Nanobody design against a Herpetosiphonaceae helix-turn-helix regulator

The target is a helix-turn-helix transcriptional regulator from Herpetosiphonaceae, or possibly one domain of it. Its sequence is: MDTVGQLINDLFQTHRKPDGKEYTHKEIFLATGGAIDPSYLSRLRHDKIPNPGRETLLALCRVFKVPPSYFFPELEHLAEGAPEPTTPQLQFRLALRASRLQPDVQEKLEQLFRALQGEDK

The binder is a 117-residue nanobody that starts as: EVQLVESGGGLVQTGGSLRLSCTASGSISSFPGIGWYRQVPGTQYELVAGILSGGITIYEDSVKGRFTISRDNAKNTLYLQMNSLKPEDTGMYYCAGNLSFLLRLSWGQGTQVTVSS

The two are predicted to dock like this:
């Protein structure tokens, strides 16, 4: 199970500047309009803040352009399978992530499911 | 999309001063934060100075005390006053408002600052 700090570190590694360098904490501070100050971000990334606030996670989502569900992978099957109907595609994808199947198996099953969606159209 | 255009660069001797301007085609106040970046010759963009919509400023450590960022929302213009310039301040300077906007502007015009020894 990835920690919040690990999930944040993955964002920096995968969403880089054009020259291949990671964004600095000051750049994130500026981009979030001051919502995440550099020392607080350092503490987040070192797992010193186990339960960061809603607004902190939303600010990171806005800057890195990831959905809020990025920070709650353990809840994907619960959130989508409980109170409201979702599209079959979303329910299937969330069930795959909850299944704990190996990533390559999940990818193959998701590809098959997408092919069935395209056939219906 | 808001376009940002930089000006005010030039050649200056060590210890000199320059004032950079960045003019926006739309409302500069729509950015939660906006700043000046510089490209170190040959490689990298780095944040030099930034200012939040509320007026809080942030500076890279090597320019603190020498550079002053400011803005005029009525003129849609961001400024960087650069004093006590050093050869290591040489680079192409850009203004940008967010990570996505920065990615687009990293291939724009910029304004060249050259500090001779």

The site centers on the target helix from K26 to T32 and the loop residues G33 and G34 after it, with Y23 and the stretch from R62 to K65 alongside. Numbering runs sequentially along each chain and follows no antibody scheme. All structures and binding effects here are computed predictions, not laboratory measurements. Each trial applies one or more swaps to the current lead, the best design up to that point.

Trial 1 makes the swap I34→D in CDR1, which may leave the binder less potent than the current lead. The isoleucine only grazes target L30, and with aspartate the model cannot place the binder reliably. So light a contact explains little. This position usually points into a nanobody's core, where a charge could disturb the fold.

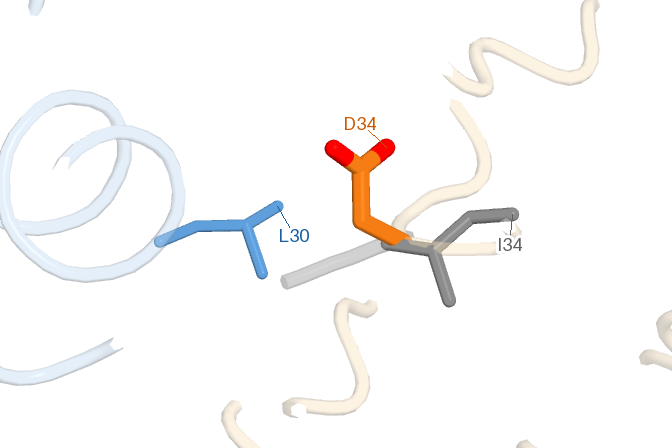
I34→D near target L30, with the old side chain gray, the new one orange and target residues blue. These views use one predicted model apiece and draw its polar contacts as dashes; some don't hold up in repeat predictions, and the text doesn't count them.

In trial 2, the S100→T variant's predicted affinity is about maintained. Either side chain at this CDR3 position just brushes target K65, so the added methyl group appears to find nothing to do. Elsewhere, a backbone hydrogen bond from binder Y45 to target D19 disappears without evident cost. The swap is not kept.

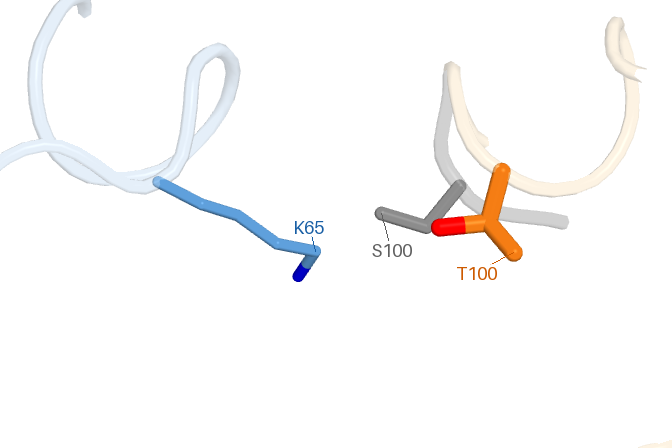
S100→T beside target K65.

Trial 3 tests G33→Y + S100→W on the target, and the prediction is a large impairment. Binder G33, in CDR1, lies at the edge of contact with target L30 and G33, as binder S100 does with target K65. With bulky rings at both positions, no dependable complex emerges. Crowding is plausible, but neither swap can be blamed individually.

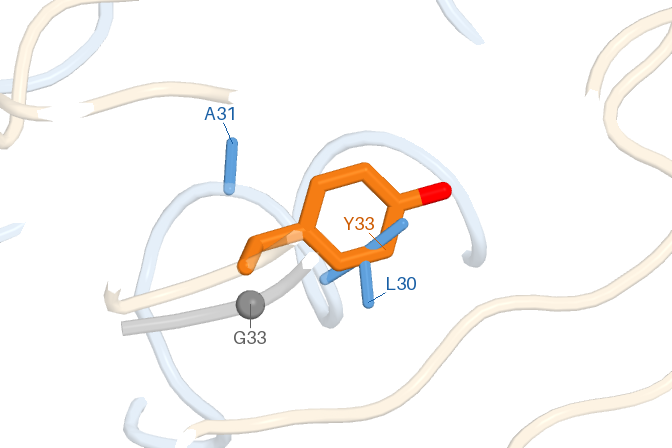
G33→Y laid onto the earlier design's pose, with target L30 and A31.

In trial 4, the computed consequence of G33→V + I58→L is greatly weakened binding. In the current lead, I58 of CDR2 rests against target K26 and F29, while the variant has no well-defined placement. Leucine keeps the hydrophobic character of position 58 but changes its shape, and valine adds bulk where glycine sits near target L30. Either could be responsible.

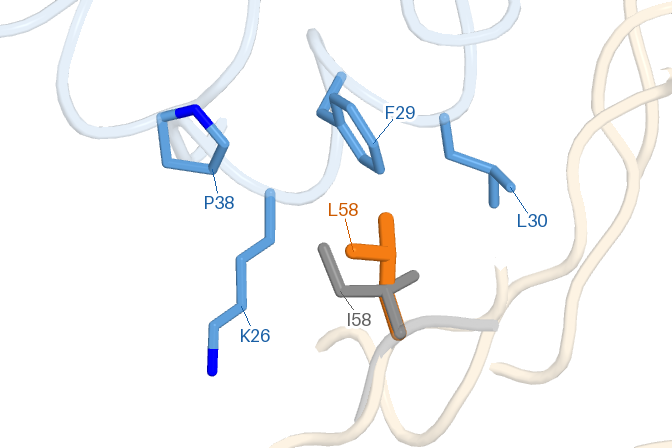
I58→L laid onto the earlier design's pose, with target K26, F29, L30 and P38.

For trial 5 the swap is N98→F, and predicted binding is improved relative to the current lead. The CDR3 asparagine has no consistent partner, whereas phenylalanine lies against target E27, L30 and A31, probably covering nonpolar helix surface that a small amide cannot.

The binder also shifts on the target. Its G33 makes a backbone-to-backbone hydrogen bond with target L30, its Y37 hydrogen-bonds to target E27, and its I58 reaches target L30. Binder Y45 gives up its backbone bonds to target K17 and D19, and binder L99 leaves target Y23. N98→F is carried forward.

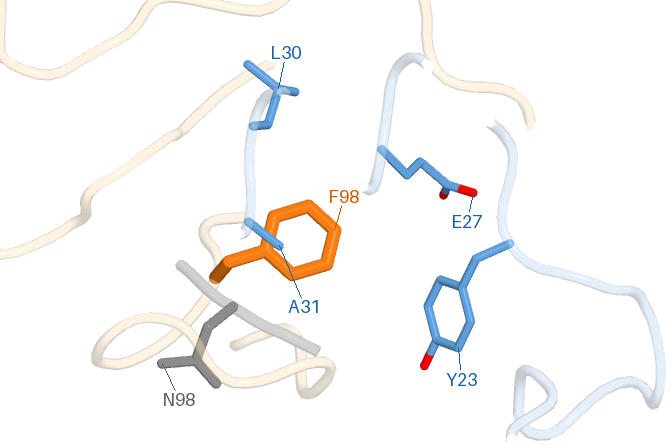
N98→F among target Y23, E27, L30 and A31.

Trial 6 evaluates F101→Q + L103→R in CDR3, which hurts predicted binding. Binder L103 nestles among target Y23, I28, V63 and F64 and has a backbone hydrogen bond to Y23, but arginine keeps only a glancing contact with Y23. Position 101 trades target T32 for K65. Binder L102 picks up the Y23 bond and contacts with Y23 and I28, apparently too little to offset two hydrophobic side chains turning polar.

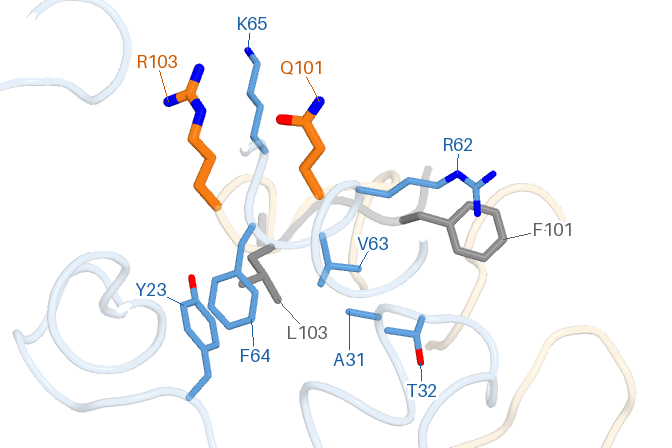
F101→Q + L103→R with target Y23, A31, T32 and R62 through K65.

Trial 7 introduces G33→Y + L52→S, which may render the binder far less potent than the current lead. Binder G33 now bonds to the backbone of target L30, and L52 in CDR2 covers target F29, L30, G33 and G34. The model finds no convincing arrangement for the variant. Tyrosine at 33 is shared with trial 3 and may obstruct that close approach, though the serine's part cannot be separated out.

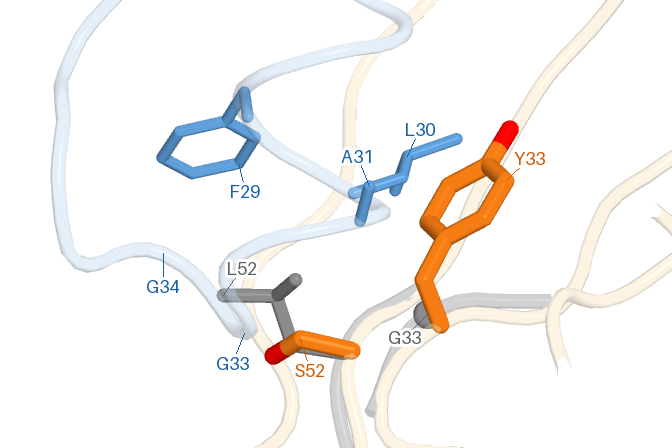
G33→Y + L52→S laid onto the earlier design's pose, with target F29, L30, A31, G33 and G34.

In trial 8, the I58→S variant's predicted affinity decreases. Isoleucine spans target K26, F29, L30 and P38, and serine reaches only F29. A short polar side chain probably leaves much of this largely nonpolar patch uncovered, so the current lead retains I58.

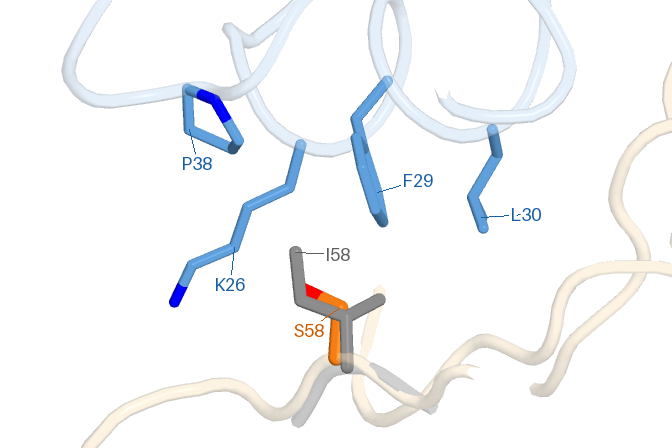
I58→S facing target K26, F29, L30 and P38.

Trial 9 puts L103→V against the target, with a large impairment predicted. Leucine's contacts with target Y23, I28, V63 and F64 give way to a complex that cannot be modelled with confidence. Valine is hydrophobic too, but it is shorter and branches next to the backbone, which suggests that reach and shape matter here.

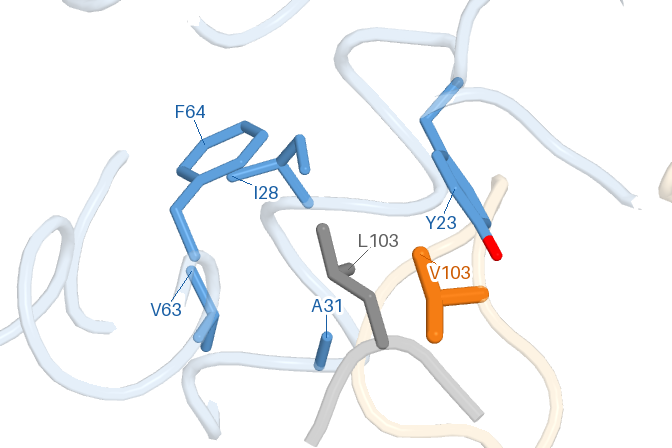
L103→V laid onto the earlier design's pose, with target Y23, I28, A31, V63 and F64.

The expected consequence of I58→K, in trial 10, is much weaker binding. Isoleucine sits against target K26, F29, L30 and P38, and with lysine the binder has no reliable position. Lysine would bring a positive charge onto nonpolar surface and close to the like charge of target K26, which may be why it fares worse than serine.

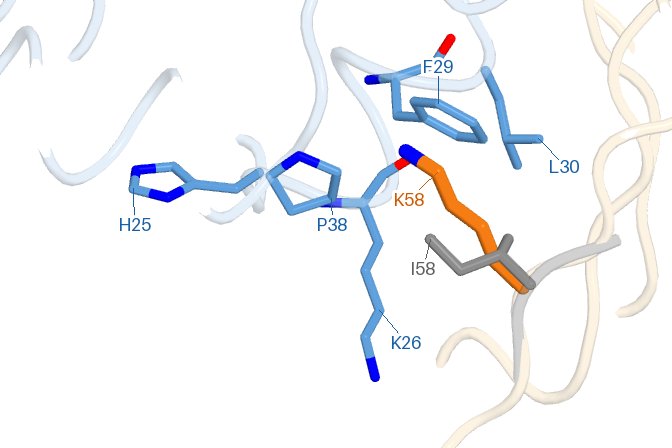
I58→K laid onto the earlier design's pose, with target H25, K26, F29, L30 and P38.

For trial 11 the swap is L103→F, and modelled binding is weakened relative to the current lead. The ring still meets target Y23, I28, V63 and F64 and adds A31, but the backbone hydrogen bond to Y23 is gone. The larger side chain may fit only by displacing the CDR3 backbone. Touching more of the target need not mean fitting it better.

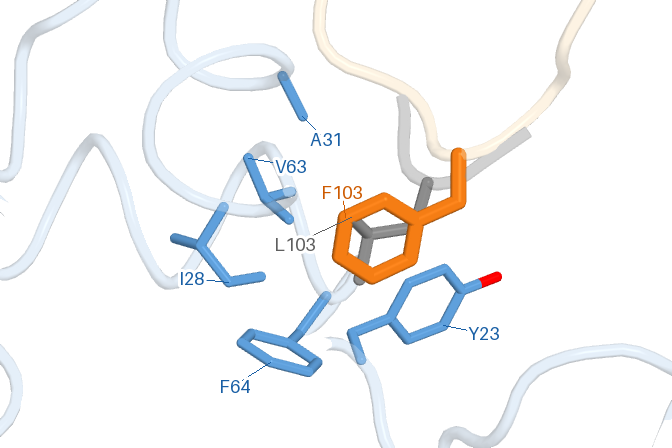
L103→F among target Y23, I28, A31, V63 and F64.

Trial 12 evaluates L52→A + G54→N in CDR2, which greatly helps predicted binding. Alanine keeps leucine's contacts with target F29 and G33 while releasing L30 and G34. Binder G54 has no steady contact, but the asparagine replacing it hydrogen-bonds to the backbone of target G34. A glycine loop leaves its backbone accessible to an amide, and a smaller residue at 52 may let CDR2 approach it. Neither swap is tested alone, so the gain belongs to the pair, and both are carried forward.

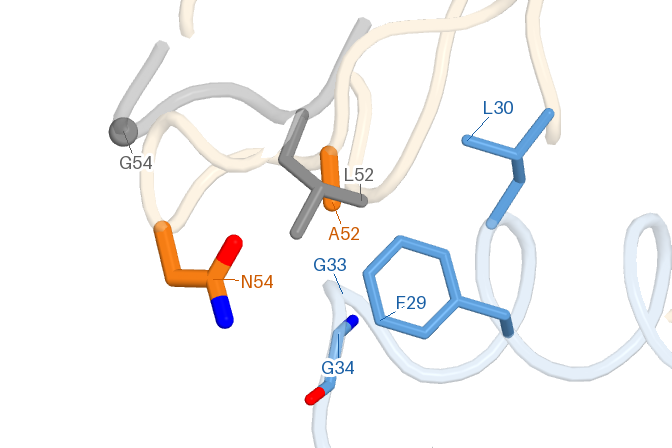
L52→A + G54→N beside target F29, L30, G33 and G34.

Trial 13 introduces P32→S in CDR1, which may render the binder more potent than the current lead. Proline only skims target L30, A31 and G33. Serine hydrogen-bonds to the backbone of A31, plausibly because carbonyls near a helix end are free to accept a hydroxyl's hydrogen.

Binder N54 also gains a backbone-to-backbone bond with target G33 and contact with G34, and binder F98 reaches target Y23. The salt bridge from binder D61 to target K26 is lost, as are the contacts of binder L102 with target K65 and binder L103 with target V63. P32→S is carried forward.

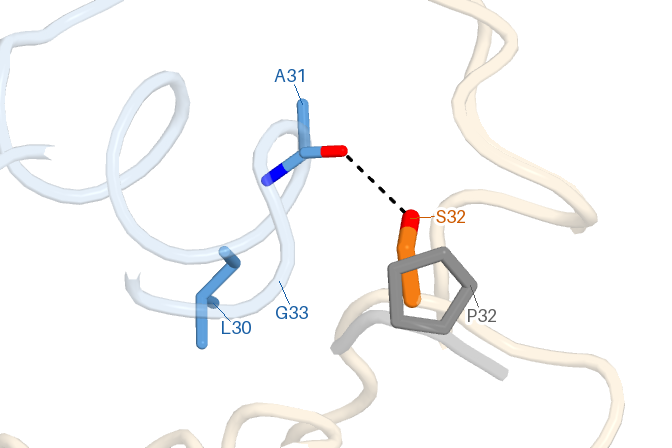
P32→S near target L30, A31 and G33.

In trial 14, the G33→K + I56→L variant's predicted affinity falls sharply. The current lead has G33 bonded to the backbone of target L30 and I56, in CDR2, against target F29. The variant yields no trustworthy complex. Every design that replaces binder G33 has behaved this way, suggesting there is no room for a side chain, although each also carries a second swap.

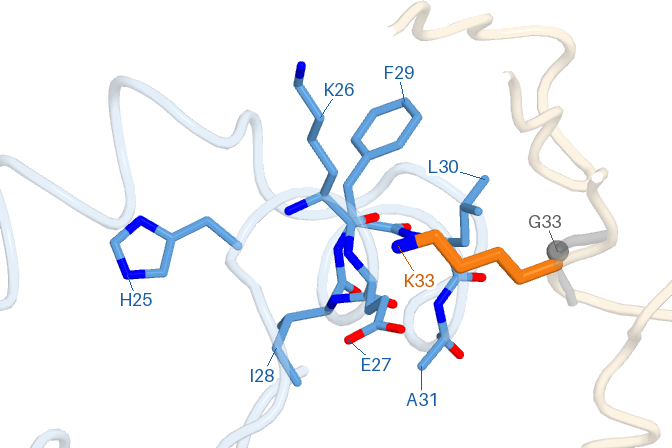
G33→K laid onto the earlier design's pose, with target H25 through A31.

Trial 15 tests L103→F again, now in the updated lead, and the prediction is an impairment. Leucine touches target Y23, I28 and F64, whereas phenylalanine retains only Y23 and again lacks the backbone bond to it. Binder F101 also comes away from target T32 and R62. A new hydrogen bond from binder S32 to the backbone of target L30 apparently does not make up for the looser CDR3.

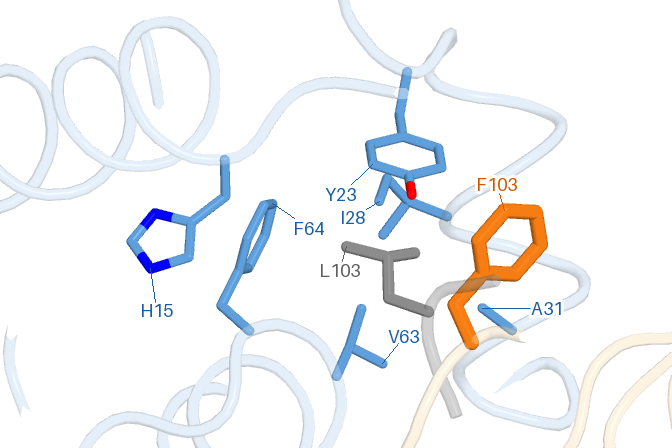
L103→F with target H15, Y23, I28, A31, V63 and F64.

In trial 16, the computed consequence of S53→N is roughly preserved binding. Serine and asparagine alike make only marginal contact with target G33. Unlike its CDR2 neighbor N54, this amide finds no hydrogen-bond partner on the target, and the current lead stays as it is.

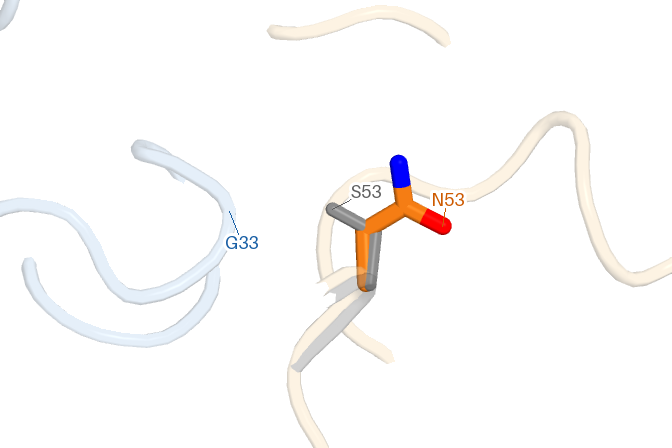
S53→N next to target G33.

For trial 17 the swap is F98→L, and predicted binding is greatly weakened relative to the current lead. Leucine still meets target E27, L30 and A31 but misses Y23. Binder F101 loses target T32 and R62, and binder L103 loses target I28. There are gains as well: binder S32 bonds to the backbone of target L30 and leans on A31, and binder N54 adds a bond to the backbone of target G33. The ring seems to support the seating of CDR3 as a whole.

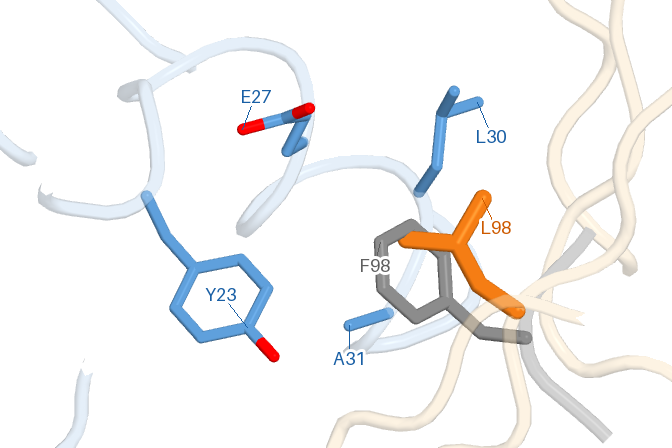
F98→L among target Y23, E27, L30 and A31.

Trial 18 evaluates R104→Q in CDR3, which neither clearly helps nor hurts predicted binding. Both residues sit at the fringe of the interface, just within reach of target Y23, so the positive charge appears to contribute little. The swap is not kept.

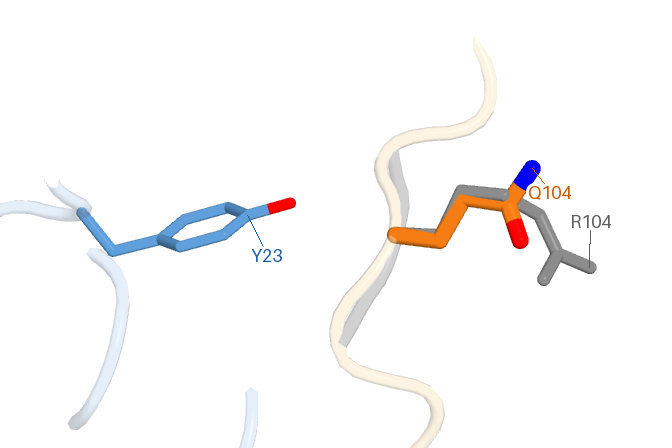
R104→Q beside target Y23.

The best design overall carries P32→S + L52→A + G54→N + N98→F. It is predicted to bind far better than the start, with a confidently modelled interface. Its sequence is: EVQLVESGGGLVQTGGSLRLSCTASGSISSFSGIGWYRQVPGTQYELVAGIASNGITIYEDSVKGRFTISRDNAKNTLYLQMNSLKPEDTGMYYCAGFLSFLLRLSWGQGTQVTVSS

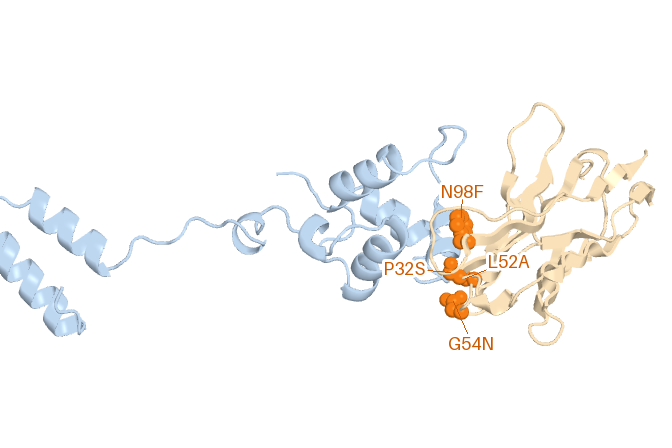
The whole final complex, with the target pale blue, the binder pale orange and the side chains that differ from the start as orange spheres.

The predictions favor a binder that covers the target helix with well-fitted hydrophobic side chains. At binder position 98 that means an aromatic ring across target Y23, E27, L30 and A31. At 103 it means leucine against target Y23, I28 and F64, with its backbone bond to Y23 intact, and at 58 isoleucine over target K26, F29 and L30. Binder I56 and F101 extend this surface. The framework contributes through residues the trials leave untested, including L47 against target K26 and L30, Y37 hydrogen-bonded to target E27, and E60 in a salt bridge with target K26.

Where the helix runs into its glycine loop, the predictions favor small or polar residues and hydrogen bonds to the target backbone: serine at binder position 32, glycine at 33, and alanine at 52 together with asparagine at 54. Mild swaps at 53, 100 and 104 make little difference. The predictions argue against aspartate at 34, serine or lysine at 58, a smaller residue at 98, and valine or phenylalanine at 103. On the evidence of paired swaps only, they also argue against making 101 and 103 polar together and against adding a side chain at 33.